Side-chain replacements in a minibinder for Centromere protein S

The target is Centromere protein S from leotiomyceta.

Target sequence: MADATSQDDRERLKSALWFAVGKIVDEEALNRGMNATPQFIGALTELVWAQIENISIDLETFASHAGRSTVTTADVLLLARKNPDLQQIMQTYVDECKAQKASK

Starting minibinder sequence: SVEKLVELLKEAGGGDSPVAKMLLALFLAQIVNEKNPITRSILLKALIELLGGDYDAVDEAVDDVYEQNPDDPENKELYEKLKAAIKEAREN

Co-folded model of the target and the binder:
């Protein structure tokens, strides 16, 4: 994290997301013989960003509630609590990681 | 806080971080639930671009998480959807 401040990194990441979304949307619009508006690209970027930010807040909240400053696999499992199929996949992965540590 | 999340996600491709790989798998699963394949491709590409454009790291994280879960048909279906979405995003 050579020159990172949280605000500078946030702006950089959001700009990268906007650029990626704009590039991808333009390519898809060209394949369909259409043009995407800057307003559509901006709105989609904001929706994606908000989702990422909400997940970040949840993870920090879960870790803090447990008295930790770091995110663990338990916190990620809580994020998946409303998707049982995904949560089971992740739980099995966690169990395998623990078994590998214990045997190695 | 988003910066820490992105840094954590980048560990999925470069190290042995179960947390990072699980979190990446979570984002990918949410993306593949998008019914519109164009929107799904856009979201996936945008996520990978935030991670530095490393499609191989994302693909490996899915393999690592799924290879521990071979026995449920719904889990296999999710894995296949994830792999197909990553391949589609890489190839456009």
């Amino acid at each position: 994290m050579a020159d990172a401040t949280s605000q500078d990194d946030r702006e950089r990441l959001k700009s990268a997301l906007w650029f990626a979304v704009g590039k991808i949307v333009d390519e898809e619009a060209l394949n369909r013989g259409m043009n995407a508006t800057p307003q559509f690209i901006g709105a989609l970027t904001e929706l994606v960003w908000a989702q990422i930010e909400n997940i970040s807040i949840d993870l920090e909240t879960f870790a803090s509630h447990a008295g930790r400053s770091t995110v663990t696999t338990a916190d990620v499992l809580l994020l998946a609590r409303k998707n049982p199929d995904l949560q089971q996949i992740m739980q099995t992965y966690v169990d395998e990681c623990k078994a590998q540590k214990a045997s190695k | 806080s988003v910066e820490k999340l992105v840094e954590l996600l980048k560990e999925a491709g470069g190290g042995d971080s179960p947390v990072a790989k699980m979190l990446l798998a979570l984002f990918l699963a949410q993306i593949v639930n998008e019914k519109n394949p164009i929107t799904r491709s856009i979201l996936l590409k945008a996520l990978i671009e935030l991670l530095g454009g490393d499609y191989d790291a994302v693909d490996e994280a899915v393999d690592d998480v799924y290879e521990q879960n071979p026995d449920d048909p719904e889990n296999k279906e999710l894995y296949e959807k994830l792999k197909a979405a990553i391949k589609e995003a890489r190839e456009n």

All structures and outcomes here are computed predictions, and none has been confirmed by experiment.

The first trial, K21I/L50I, gives a large predicted loss against the starting design, which remains the current lead. Binder Lys21 only grazes target Tyr93, while Leu50 on helix 3 rests against target Leu13 and Leu17. The variant cannot be placed reliably, so there are no new contacts to interpret. Beta-branched isoleucine may fit these helices poorly, but either replacement could be responsible.

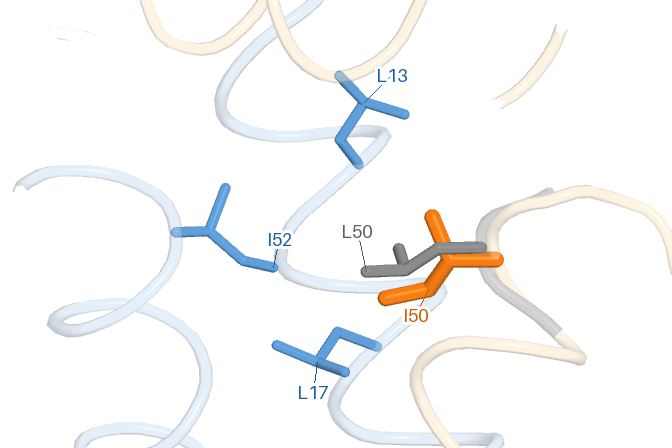
L50I near target Leu13, Leu17 and Ile52, with the old side chain gray, the new one orange and target residues blue. These views use one predicted model apiece and draw its polar contacts as dashes; the text goes by what most predictions agree on, which may be fewer bonds.

With V6M/N69D, predicted affinity is about unchanged, and neither replacement is kept. On binder helix 1, Val6 touches target Leu13, whereas the longer methionine reaches Ile52 instead. The binder's loop residue 69 gives up its hydrogen bond to target Thr92, which suggests that this bond is dispensable or its loss is offset.

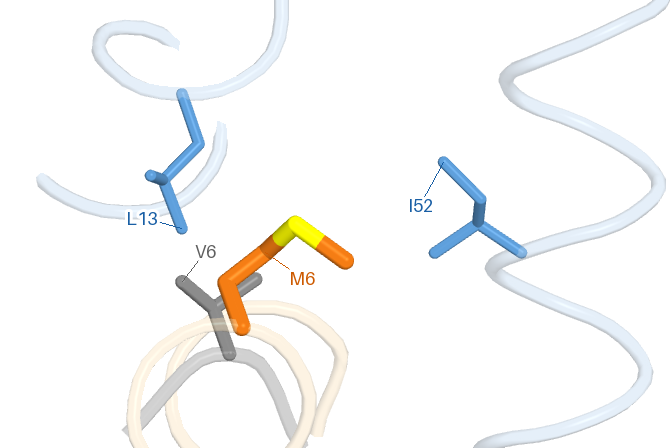
V6M beside target Leu13 and Ile52.

I42V/A46S, on helix 3, is predicted to be harmless but is not adopted. Valine meets the same hydrophobic target residues as isoleucine, Ile24, Val25 and Leu44, so the patch seems to tolerate a smaller side chain. Binder residue 46 stays at the fringe as either alanine or serine.

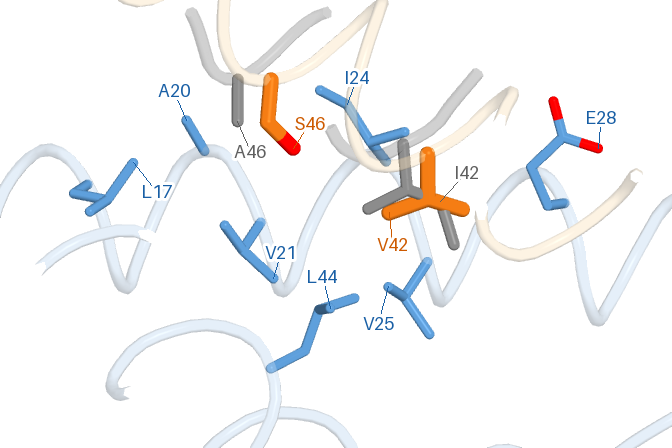
I42V/A46S among target Val21, Ile24, Val25 and Leu44.

With V19A on helix 2, predicted affinity increases, and this variant becomes the current lead. Valine lies against target Val71, Thr72 and Thr73, where a loop enters a helix; alanine keeps only the threonines. Binder Asp64 also comes to touch target Tyr93. Alanine may favor the binder helix or ease its seating, though the contacts do not settle why it helps.

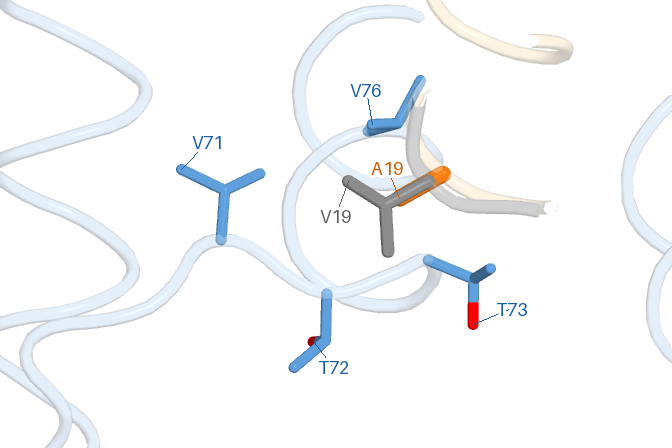
V19A facing target Val71, Thr72 and Thr73.

V2K/E3K weakens the modelled interaction and is dropped. Binder Lys2 retains valine's contacts with target Trp49, Ile52 and Glu53 but brings a positive charge near target Arg10. Binder residue 3 trades one like-charge neighbor, target Asp9, for another, Arg12. Backbone hydrogen bonding to target Ser56 also disappears. Repulsion plausibly unsettles the start of helix 1, though the two lysines' effects cannot be separated.

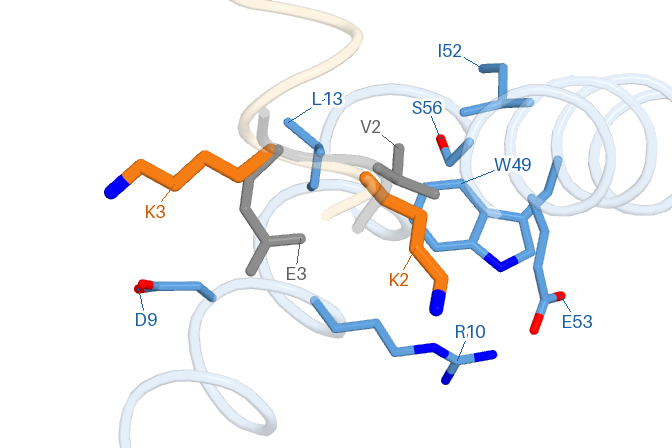
V2K/E3K with target Asp9, Arg10, Trp49, Glu53 and Ser56.

L50F leaves predicted affinity essentially where it was, so leucine stays. In the current lead, binder Leu50 merely brushes target Ile52. Phenylalanine reaches target Leu13, Ala16 and Leu17, and binder Glu49 gains a salt bridge to target Lys23. The added contact brings no evident benefit.

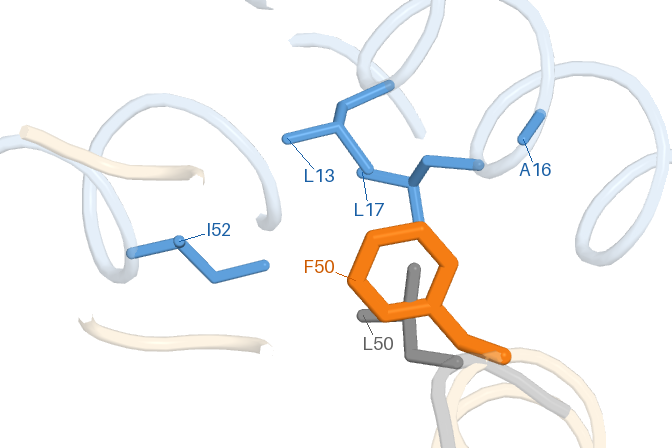
L50F alongside target Leu13, Ala16, Leu17 and Ile52.

A19S/M22I is predicted to be very harmful and is discarded. Binder Ala19 sits against target Thr72 and Thr73, while Met22 extends into a largely hydrophobic target pocket of Thr73, Val76, Leu77, Met90, Tyr93 and Val94. No dependable binding arrangement emerges for the variant. The shorter, branched isoleucine may fail to fill that pocket, but the polar serine could also contribute.

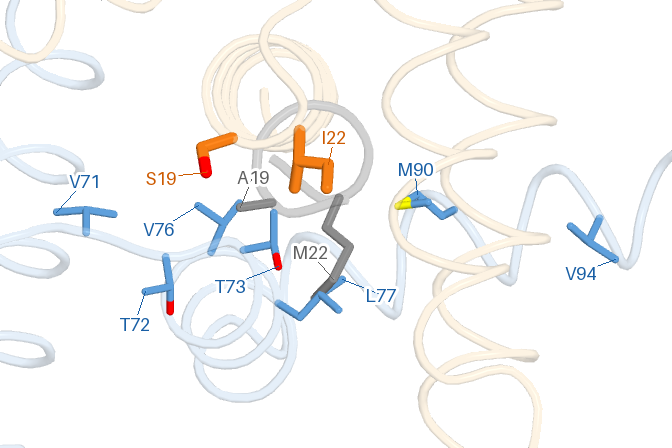
A19S/M22I amid target Thr72, Thr73, Val76, Leu77, Met90 and Val94.

Q30N/L43M brings a predicted gain, and both replacements join V19A in the current lead. Binder Leu43 scarcely reaches target Val48, whereas the flexible methionine settles against Leu47 and Val48. Binder residue 30 remains peripheral. Packing shifts elsewhere too: binder Leu23 picks up target Val76, for example, while Leu26 loses target Met90. Better hydrophobic fit at position 43 is a reasonable explanation, although neither replacement is tested alone.

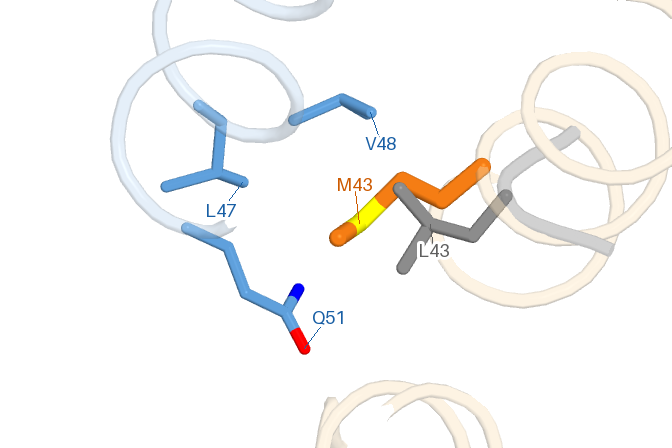
L43M next to target Leu47, Val48 and Gln51.

Predicted affinity decreases sharply with V2R/L50W, and the current lead stands. Binder Arg2 forms a salt bridge with target Glu53, but loses valine's contact with target Trp49 and lies near Arg10. At binder position 50, tryptophan turns marginal contacts into packing against target Ala16, Leu17, Trp49 and Ile52, with a hydrogen bond to the Leu13 backbone. Charge repulsion, the bulk of the indole, or both may outweigh these additions.

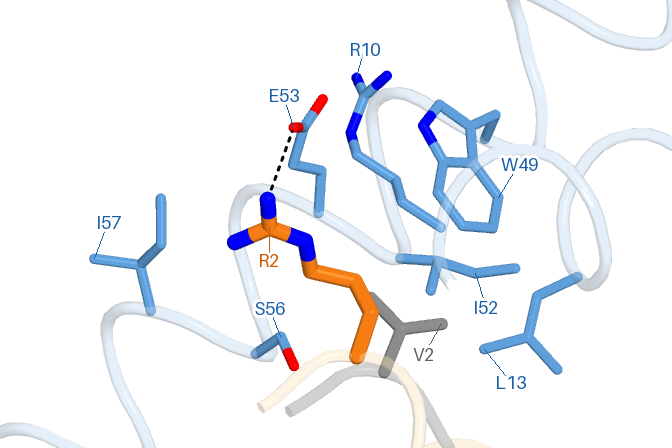
V2R near target Arg10, Trp49, Glu53 and Ser56.

Under T39F/V65I the modelled interaction gets much weaker, so both are left behind. Binder Thr39 on helix 3 only skims target Leu44 and Leu47. Phenylalanine engages target Leu44 and Val48, while binder Met43 loses its hold on Leu47 and Val48, as though the ring displaces it. Binder residue 65 touches target Tyr93 either way, but cannot be ruled out as a cause.

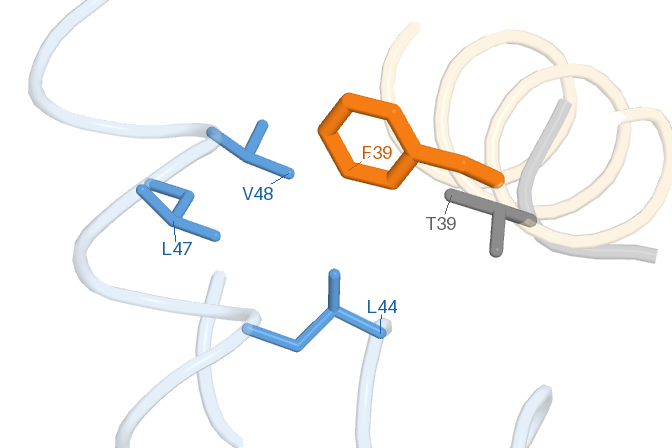
T39F facing target Leu44, Leu47 and Val48.

E3K/Y66F is predicted to be helpful, and the pair enters the current lead. Binder Glu3 has a salt bridge to target Arg12 but sits close to the negative Asp9; lysine pairs with Asp9 instead. On helix 4, binder residue 66 contacts target Ile89 with or without its hydroxyl. The charge match is the more visible explanation, though Phe66 may contribute. Lys3 did not form this bridge alongside V2K, so its value probably depends on its neighbors.

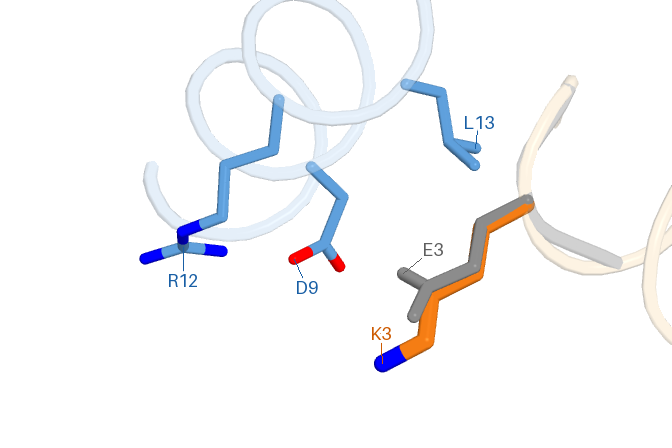
E3K with target Asp9, Arg12 and Leu13.

L5F/F27A produces a predicted loss and is not retained. Binder Phe27 on helix 2 covers target Gln51, Ile52 and Ile55, where alanine makes no lasting contact. Binder Phe5 keeps leucine's contacts with target Ile52 and Ile55 but not Ser56, and the binder's N-terminal backbone loses its hydrogen bonding to that serine. A ring on helix 1 apparently cannot stand in for the one removed from helix 2.

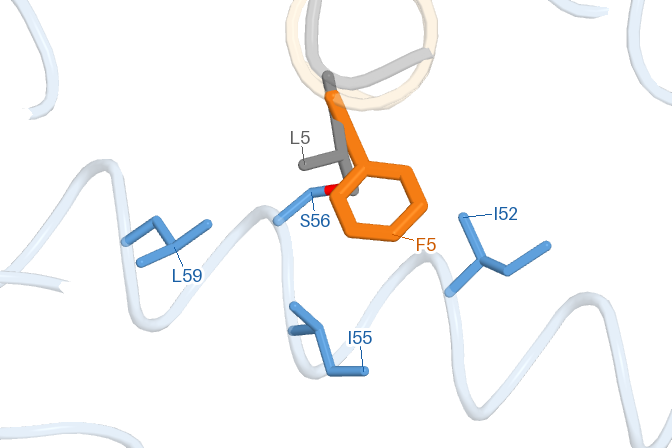
L5F beside target Ile52, Ile55, Ser56 and Leu59.

S41R makes no appreciable difference to predicted affinity and is set aside. Binder Ser41 on helix 3 has no consistent target partner. Arginine forms a salt bridge with target Glu28 but also approaches Arg32, so attraction and repulsion may cancel.

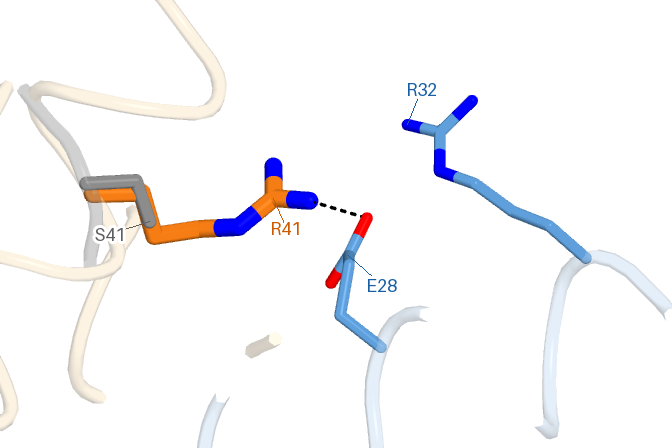
S41R near target Glu28 and Arg32.

The modelled interaction holds steady with A19V/F27L, leaving the current lead unchanged. Binder Leu27 preserves phenylalanine's contacts with target Gln51, Ile52 and Ile55, suggesting that hydrophobic bulk matters more here than aromaticity. Binder Val19 regains target Thr72. Alanine's earlier advantage may therefore depend on context, or be balanced here by the leucine.

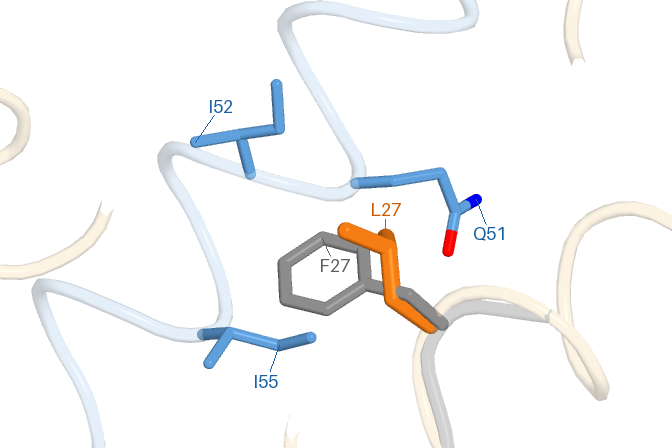
F27L alongside target Gln51, Ile52 and Ile55.

I48V is predicted to be neutral and is not carried forward. Neither side chain at this helix 3 position makes sustained contact with the target, which probably explains why removing a methyl group matters so little.

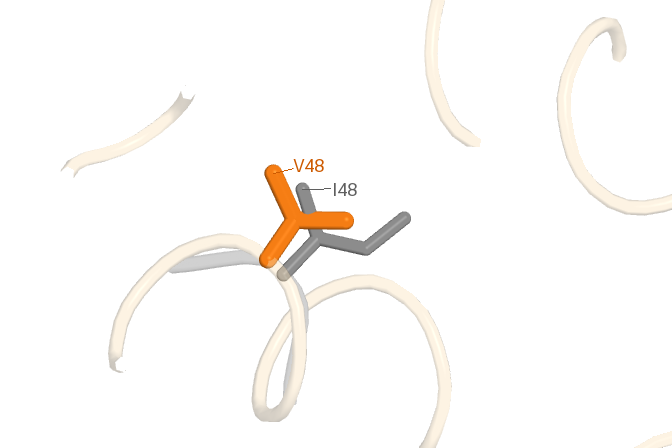
I48V, with no target residue close enough to be drawn.

For S1D/V6M, predicted affinity decreases, and the pair is rejected. Binder residue 1 keeps its backbone hydrogen bonds to target Ser56 and Glu60. Binder Met6 adds target Ile52 to valine's contact with Leu13, while binder Lys3 loses Leu13. Since V6M was tolerated in an earlier pair, placing aspartate near the acidic Glu60 is a possible cause, but the contacts do not establish it.

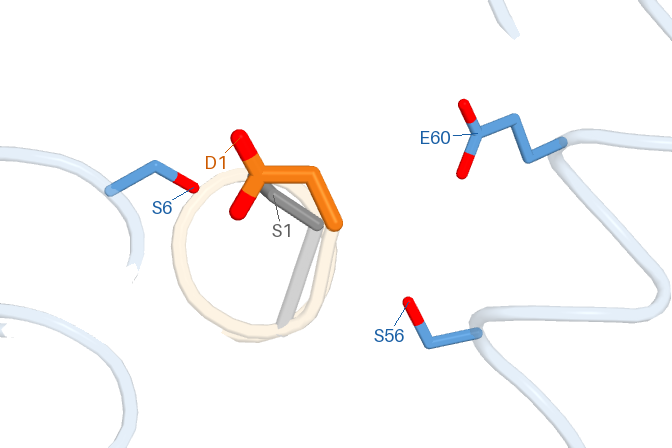
S1D with target Ser6, Ser56 and Glu60.

The best design overall carries E3K/V19A/Q30N/L43M/Y66F. It shows a large predicted gain over the start, with a confidently modelled interface.

Final sequence: SVKKLVELLKEAGGGDSPAAKMLLALFLANIVNEKNPITRSIMLKALIELLGGDYDAVDEAVDDVFEQNPDDPENKELYEKLKAAIKEAREN

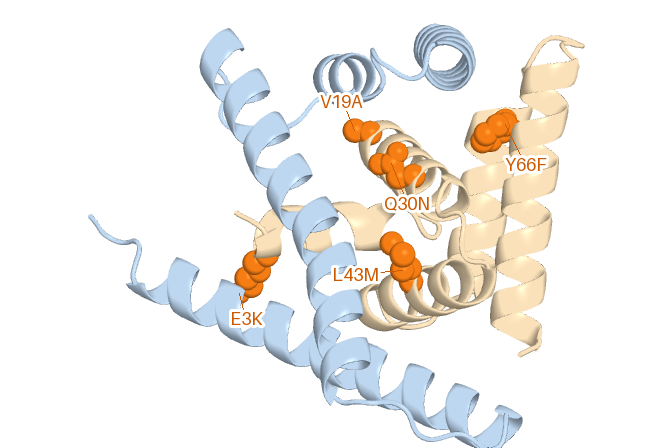
The whole final complex, with the target pale blue, the binder pale orange and side chains that differ from the start as orange spheres.

Against this target, the predictions favor a broad hydrophobic face with carefully sized side chains. On binder helix 2, that means methionine at 22 for the target pocket around Val76, Met90 and Tyr93, phenylalanine or leucine at 27 against target Ile52 and Ile55, and a small residue at 19, where alanine is the only replacement to help on its own. Helix 3 is suited by isoleucine or valine at 42 and methionine at 43 against target Leu47 and Val48, the latter favored together with binder Asn30. At the binder's N-terminus, the predictions favor Ser1 and Val2 with their backbone bonded to target Ser56, and Lys3 paired with target Asp9, favored together with binder Phe66.

The predicted losses all come from paired replacements, so the cautions are less specific. They argue against positive charge at binder position 2, aspartate at 1, a bulky ring at 39, alanine at 27 and isoleucine at 21 or 22. Position 50 accepts leucine or phenylalanine, while isoleucine and tryptophan appear only in variants with large predicted losses. Extra packing, or a salt bridge beside a like charge, need not raise predicted affinity.